The target is a type II toxin-antitoxin system mRNA interferase toxin of the RelE/StbE family, from unclassified Elusimicrobiota.

Target sequence: MRRIEKTSVFTKDLEHLSENIQKEAWEVVSILRDNIFDKQLEIKKLEGYKKIWRVTIKKDYRLIYTFDKECIYLLRIKHRKDIYRTQIS

Starting nanobody binder, numbered sequentially along the chain: DVQLQASGGGSVQAGGSLRLSCVASQNIDDFHLLGWYRQVPGSQRERVALIIQQYTIYAGSVEGRFTISRDNAKNSIYLQMNNLKPEDSAVYYCRAEDDDAYWGQGTQVTVSS

A model of the two together, with the target as the first chain:
């Protein structure tokens, strides 16, 4: 299983979200640790970036991450309306 | 094929500063992950600081004291290390990664109390 690394910005992002969203975010991260390309998750690669991915957290939130063989790096988590500069369809 | 040359290590007293440099043989915009790691003898290499696109990640023990940066024109990555502590003593390695990971040869940092 990959280790989890977080930016300080991700930690701050997460703290501002409801506990329900935080819980769901960690459940999705747990699924990513088991299978980085789990087909039940809504995963997309961000256009214009190398190896940057997003995954949907409950309908309206997006968790932005990258990974290597050993780690998943959690970069941001934001409402879909707030992620316009890093959001790719 | 990718060469990384690390430099800037040395000996310093606690509270001092050092700046590490790492020069890549190709454009560092080619890599999605750039960073610095460190290793003391008998331990695993540990992450110190990373750049992933515009985002940075720091080990908790160095946050607020160390700053990672890049200069694309010089194909270089830097680590500014301030308020150094004896526990920061290690060999510091730069890393660049796209599909494969590439490592510099290391530069020794020694902090005396």
């Amino acid at each position: 299983m990959r280790r989890i690394e977080k930016t300080s910005v991700f930690t701050k992002d997460l703290e501002h979200l409801s506990e329900n969203i935080q819980k769901e975010a960690w459940e999705v991260v747990s699924i990513l640790r088991d299978n980085i390309f789990d087909k039940q998750l809504e995963i997309k690669k961000l256009e214009g970036y190398k190896k940057i991915w997003r995954v949907t957290i409950k309908k309206d939130y997006r968790l932005i991450y990258t990974f290597d063989k050993e780690c998943i790096y959690l970069l941001r988590i934001k409402h879909r309306k707030d992620i316009y500069r890093t959001q790719i369809s | 094929d990718v060469q990384l040359q690390a430099s800037g290590g040395g000996s310093v007293q606690a509270g001092g500063s050092l700046r590490l440099s790492c020069v890549a043989s190709q454009n560092i915009d080619d890599f999605h992950l750039l960073g610095w790691y460190r290793q003391v003898p008998g331990s695993q290499r540990e992450r110190v600081a990373l750049i992933i696109q515009q985002y940075t990640i720091y080990a908790g023990s160095v946050e607020g004291r160390f700053t990672i940066s890049r200069d694309n024109a010089k194909n270089s990555i830097y680590l500014q290390m301030n308020n150094l502590k004896p526990e920061d003593s290690a060999v510091y390695y730069c890393r660049a990664e796209d599909d494969d990971a590439y490592w510099g040869q290391g530069t020794q940092v020694t902090v005396s109390s």

Every structure and binding outcome here is computed rather than measured.

## Variant 1: E97N and D98E

Predicted affinity following E97N and D98E, both in CDR3, turns out higher. Binder E97 sits near target D68, a like charge, so the neutral asparagine plausibly relieves repulsion. Position 98 keeps its backbone hydrogen bond to target K51. The credit cannot be divided here, and both mutations enter the template, the best design so far.

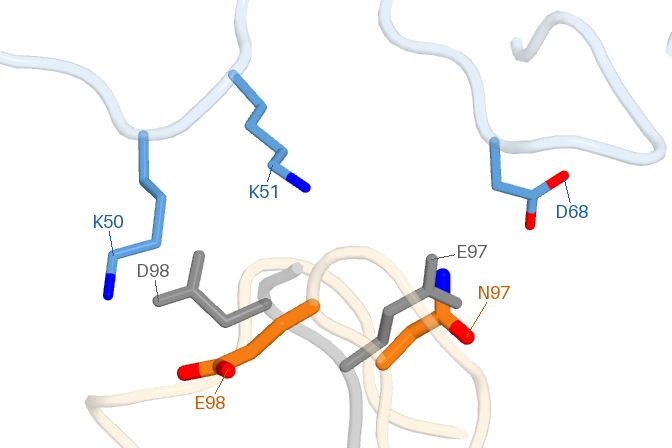
E97N and D98E near target K50, K51 and D68, with old side chains gray, new ones orange and target residues blue. Each close-up shows one of several predicted models, with close polar atoms joined by dashes; the description keeps to bonds found in a majority of the models.

## Variant 2: I52L and D99G

With I52L and D99G, predicted engagement with the target fades sharply. Binder I52, in CDR2, rests against target T66, Y73 and L75, whereas leucine reaches only Y73. In CDR3, glycine gives up D99's salt bridge to target K51. New polar contacts elsewhere fail to compensate, and the template stays.

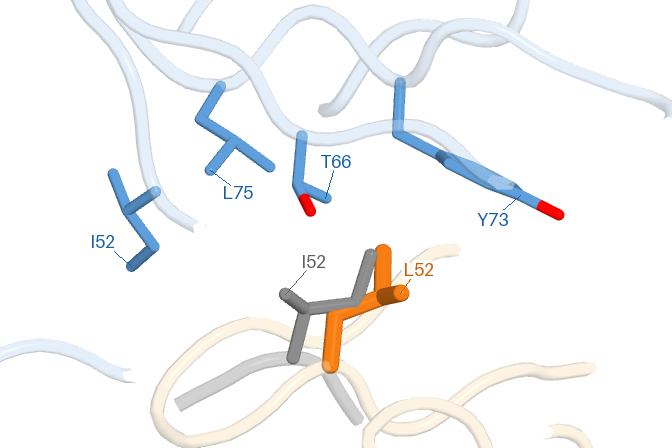
Binder I52L beside target I52, T66, Y73 and L75.

## Variant 3: I52P

The thing to know about I52P is that it weakens the modelled interaction. Proline keeps target T66 but loses Y73 and L75, suggesting that its compact ring cannot cover the nonpolar surface that isoleucine does. The template keeps I52.

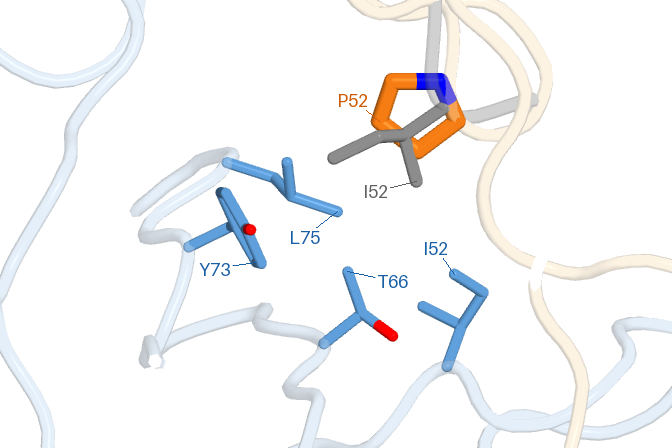
Binder I52P with target I52, T66, Y73 and L75.

## Variant 4: I52T

I'd call I52T a heavy loser for predicted binding. No reliable bound arrangement emerges, so there are no new contacts to inspect. Threonine branches like isoleucine but is smaller and polar, which probably suits target Y73 and L75 poorly. The mutation is dropped.

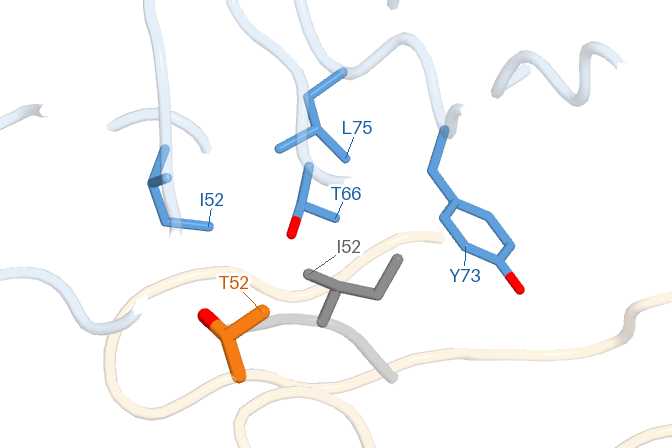
Binder I52T and target I52, T66, Y73 and L75.

## Variant 5: Y55R and R95E

Y55R with R95E gives a large predicted affinity loss. In the template, CDR2's Y55 lies against target L75 and R76, while CDR3's R95 forms a salt bridge with target D68. The variant cannot be placed with confidence, but either mutation could bring like charges together. Neither is kept.

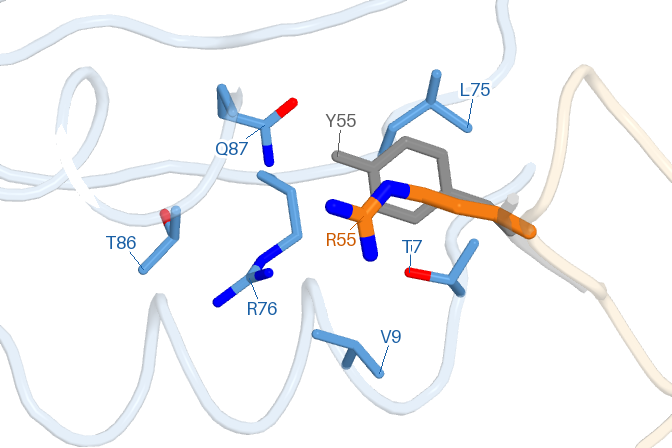
Y55R with target T7, V9, L75 and R76.

## Variant 6: H32E and I52M

Computed affinity following H32E and I52M turns out far lower. Binder H32, in CDR1, leans on target K50 and K51, so glutamate might seem a natural partner, yet the complex becomes uncertain. Disturbed packing at binder position 52 could be responsible, though the pair leaves this unresolved. The template stands.

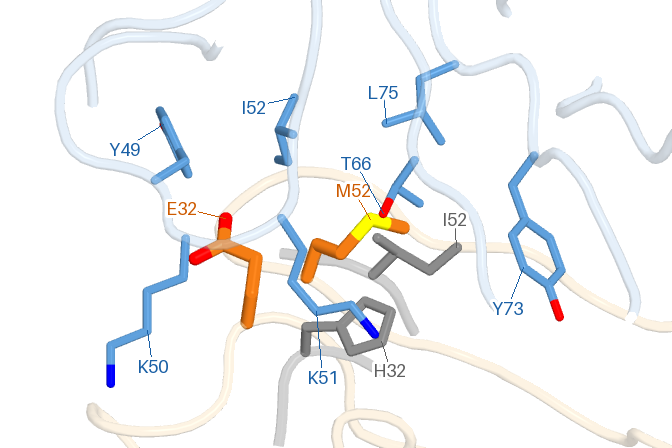
H32E and I52M with target K50, K51, T66, Y73 and L75.

## Variant 7: Q53D

The Q53D variant's engagement with the target is predicted to remain about steady. Glutamine and aspartate both touch target Y49 and I52, so this CDR2 position appears to tolerate a shorter, charged side chain. The template retains Q53.

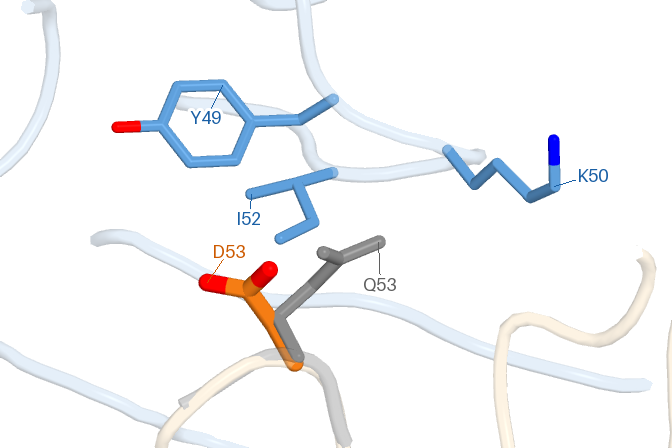
Q53D beside target Y49, K50 and I52.

## Variant 8: L33G and Y55W

Together, L33G and Y55W weaken the predicted interaction. Glycine removes L33's packing, from CDR1, against target Y73. Tryptophan leaves target R76 but keeps L75, reaches Y49, I52, I88 and S89, and hydrogen-bonds to the I88 backbone. Meanwhile, binder I52 loses target L75 and binder I57 loses target K6. One residue's broader footprint apparently fails to offset the losses, and both mutations are discarded.

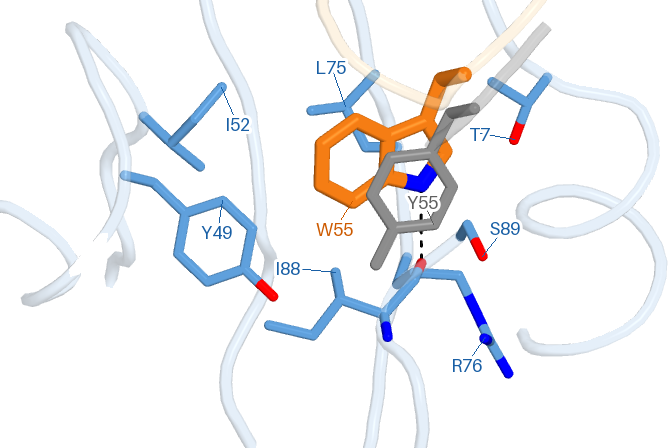
Y55W among target Y49, I52, L75, R76, I88 and S89.

## Variant 9: Y55E and D99Y

I'd call Y55E with D99Y a major setback for expected binding. Glutamate replaces the ring that lies on target L75 and R76, and tyrosine removes the charge that pairs with target K51. Either could matter, but no dependable complex is available to check. The template is unchanged.

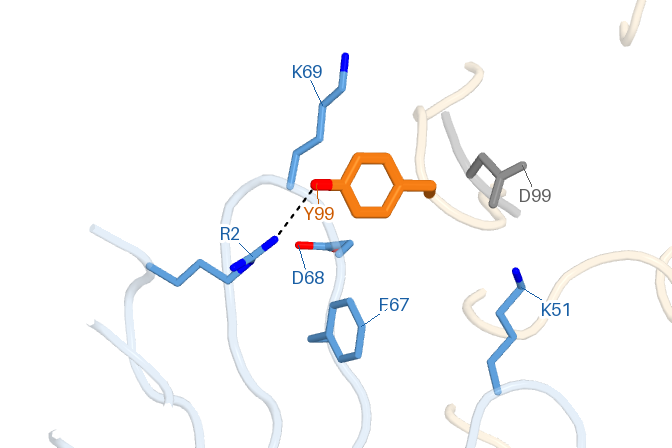
D99Y with target K51, F67, D68 and K69.

## Variant 10: I57V

I57V, in CDR2, brings a predicted affinity loss. Isoleucine spans target K6, T7 and Y73, while valine, one carbon smaller, touches only T7. Reach seems to matter here, even though binder Q53 gains contact with target K50. I57 stays.

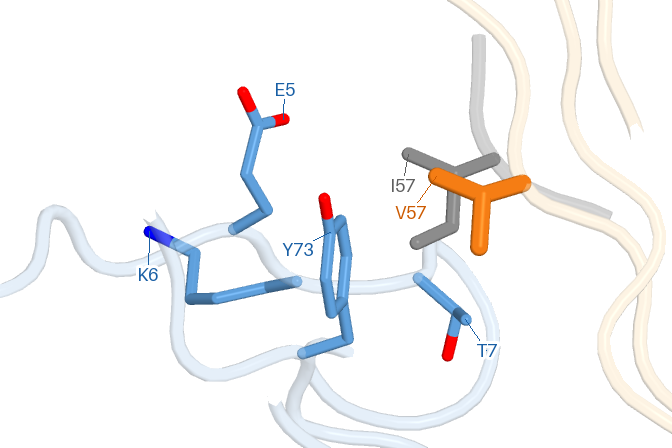
I57V beside target E5, K6, T7 and Y73.

## Variant 11: I52F and Y55W

Modelled affinity following I52F and Y55W turns out lower. Phenylalanine trades target Y73 for target I52, and tryptophan again leaves target R76 for Y49 and I52. Neighbouring contacts shift too, suggesting that the bulkier rings change how the binder sits. Neither is carried forward.

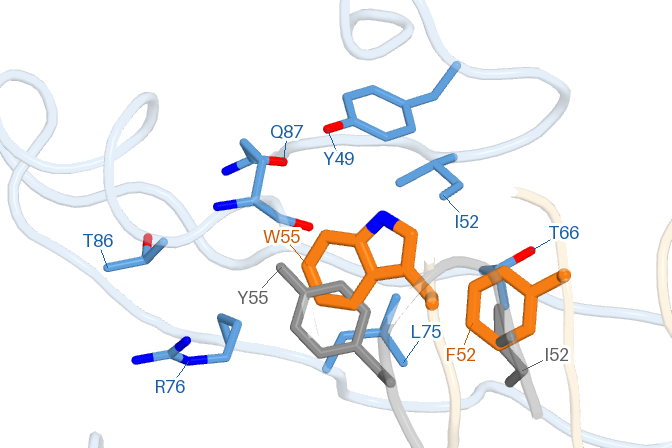
Binder I52F and Y55W with target Y49, I52, T66, L75 and R76.

## Variant 12: H32Y and L50I

With H32Y and L50I, predicted engagement intensifies. Tyrosine keeps histidine's contacts with target K50 and K51, adds T66, and hydrogen-bonds to the F67 backbone. Position 50, in CDR2, meets target Y73 either way, and binder N97 gains a hydrogen bond to target D68. Tyrosine's longer reach is a tempting explanation, but neither mutation is tested alone. Both join the template.

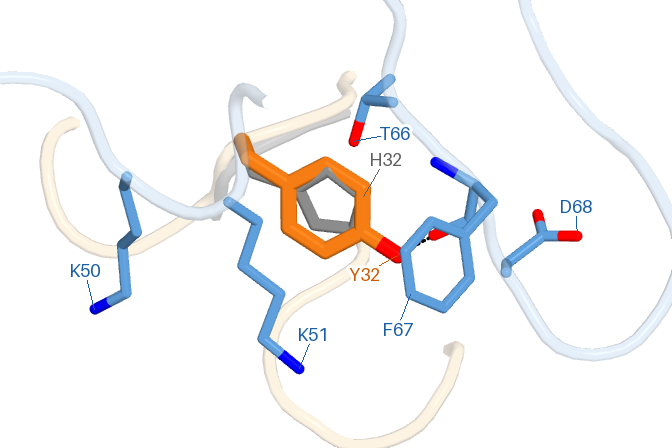
H32Y among target K50, K51, T66, F67 and D68.

## Variant 13: R95N and D99S

The thing to know about R95N with D99S is that it greatly weakens the computed interaction. In the template, R95 forms salt bridges with target D68 and E70, and D99 with target K51. Neutral replacements leave no trustworthy complex, consistent with a need for at least one of these charges. Both original residues stay.

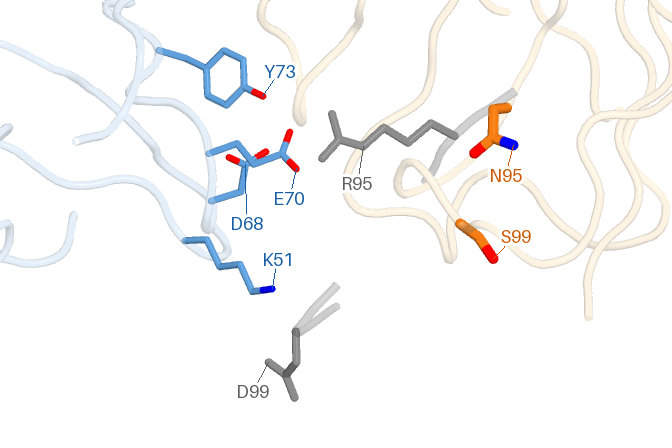
R95N and D99S with target K51, D68, E70 and Y73.

## Variant 14: I57M and D100E

I'd call I57M with D100E a loser for predicted binding. Methionine adds target E5 and Y73 to the K6 and T7 that I57 now touches, but glutamate in CDR3 loses D100's salt bridge to target K69. That loss may outweigh the extra packing, or flexible methionine may carry its own cost. The template holds.

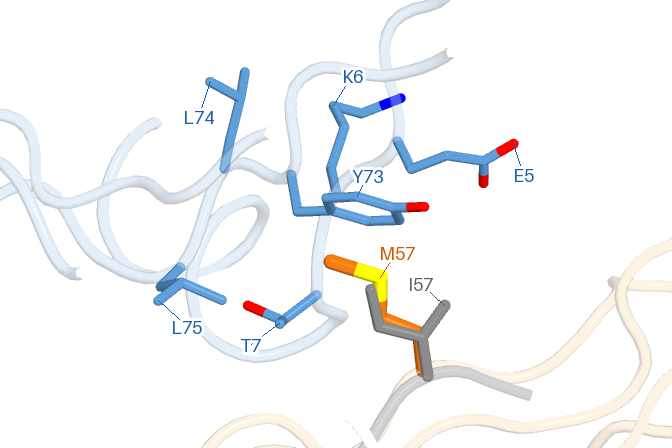
I57M beside target E5, K6, T7 and Y73.

## Variant 15: D30G

D30G, in CDR1, leads to a predicted affinity loss. The backbone hydrogen bond to target K50 dwindles to a glancing contact. Glycine has the same backbone groups, so its flexibility may be what loosens the bond. D30 is retained.

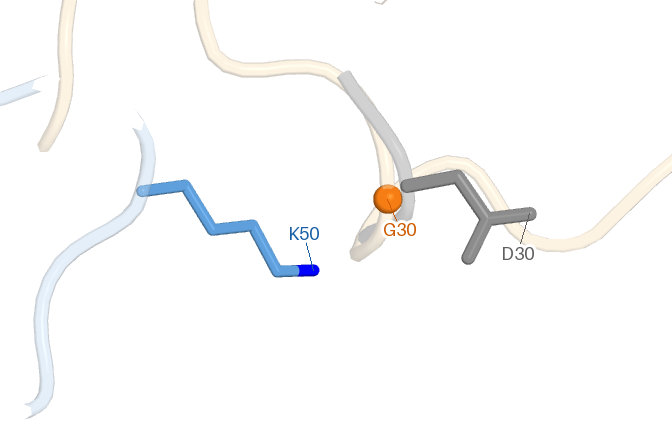
D30G next to target K50.

## Variant 16: E98D

Expected affinity following E98D, a return to the starting residue, turns out lower. Both residues only graze target K50 and K51, but binder D100 loses its salt bridge to target K69. Glutamate may therefore help indirectly, by positioning CDR3, and it stays.

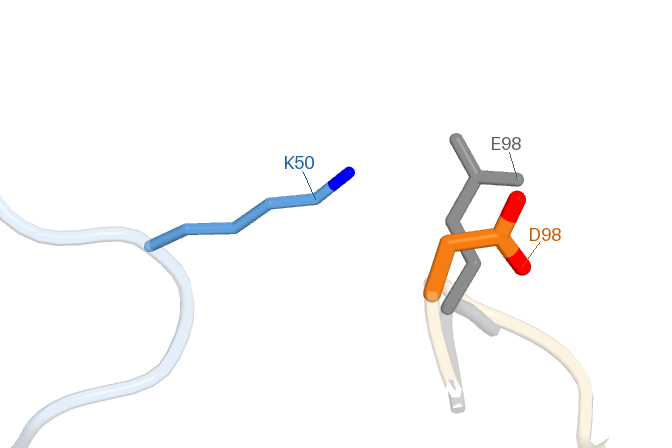
E98D near target K50.

## Variant 17: L33I

The L33I variant's engagement with the target is predicted to intensify. Both isomers rest against target Y73, so the contacts do not explain the gain. The mutation enters the template.

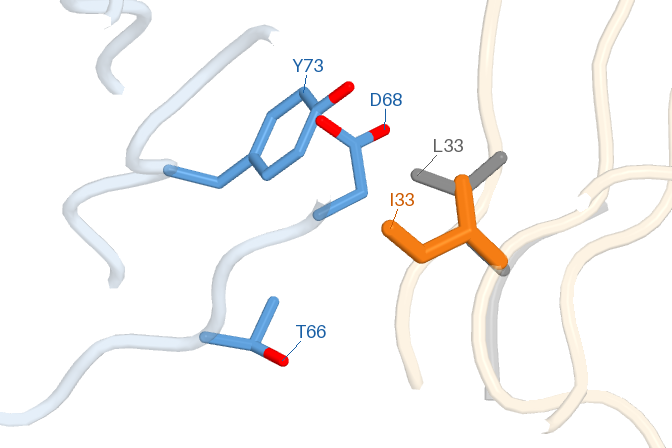
L33I beside target T66, D68 and Y73.

## The final design

The best design carries H32Y, L33I, L50I, E97N and D98E. It is predicted to bind far better than the start, with a confidently modelled interface.

Final sequence: DVQLQASGGGSVQAGGSLRLSCVASQNIDDFYILGWYRQVPGSQRERVAIIIQQYTIYAGSVEGRFTISRDNAKNSIYLQMNNLKPEDSAVYYCRANEDDAYWGQGTQVTVSS

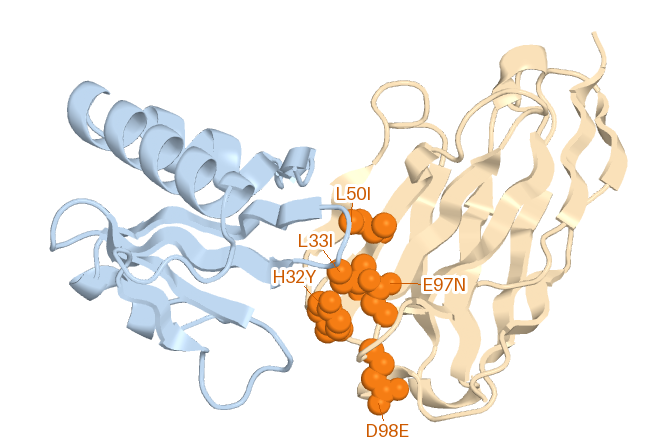
The final complex, with the target pale blue, the binder pale orange and side chains that differ from the start as orange spheres.

## What this target wants

The predictions favor branched hydrophobic side chains against the target's strands: isoleucines at binder positions 33, 50 and 52 around target Y73, and another at 57 against target K6 and T7. Binder I52, which also covers target T66 and L75, looks especially demanding, since every variant replacing it fares worse. Tyrosine suits position 32, reaching the target's F67 backbone, and position 55, where it finally lies against target T7, V9 and R76 and hydrogen-bonds to R76.

Around this packing, the predictions favor complementary charges: binder R95 opposite target D68 and E70, and binder D99 opposite target K51. Framework R47 pairs with target E5, though no variant tests it. The favored binder also has neutral N97 beside target D68, glutamate at 98, and D30 holding its backbone bond to target K50.

They argue against shrinking the hydrophobic side chains, making position 52 polar, removing salt bridges or bringing like charges together. Bulkier residues offer no predicted benefit in variants that give up established contacts.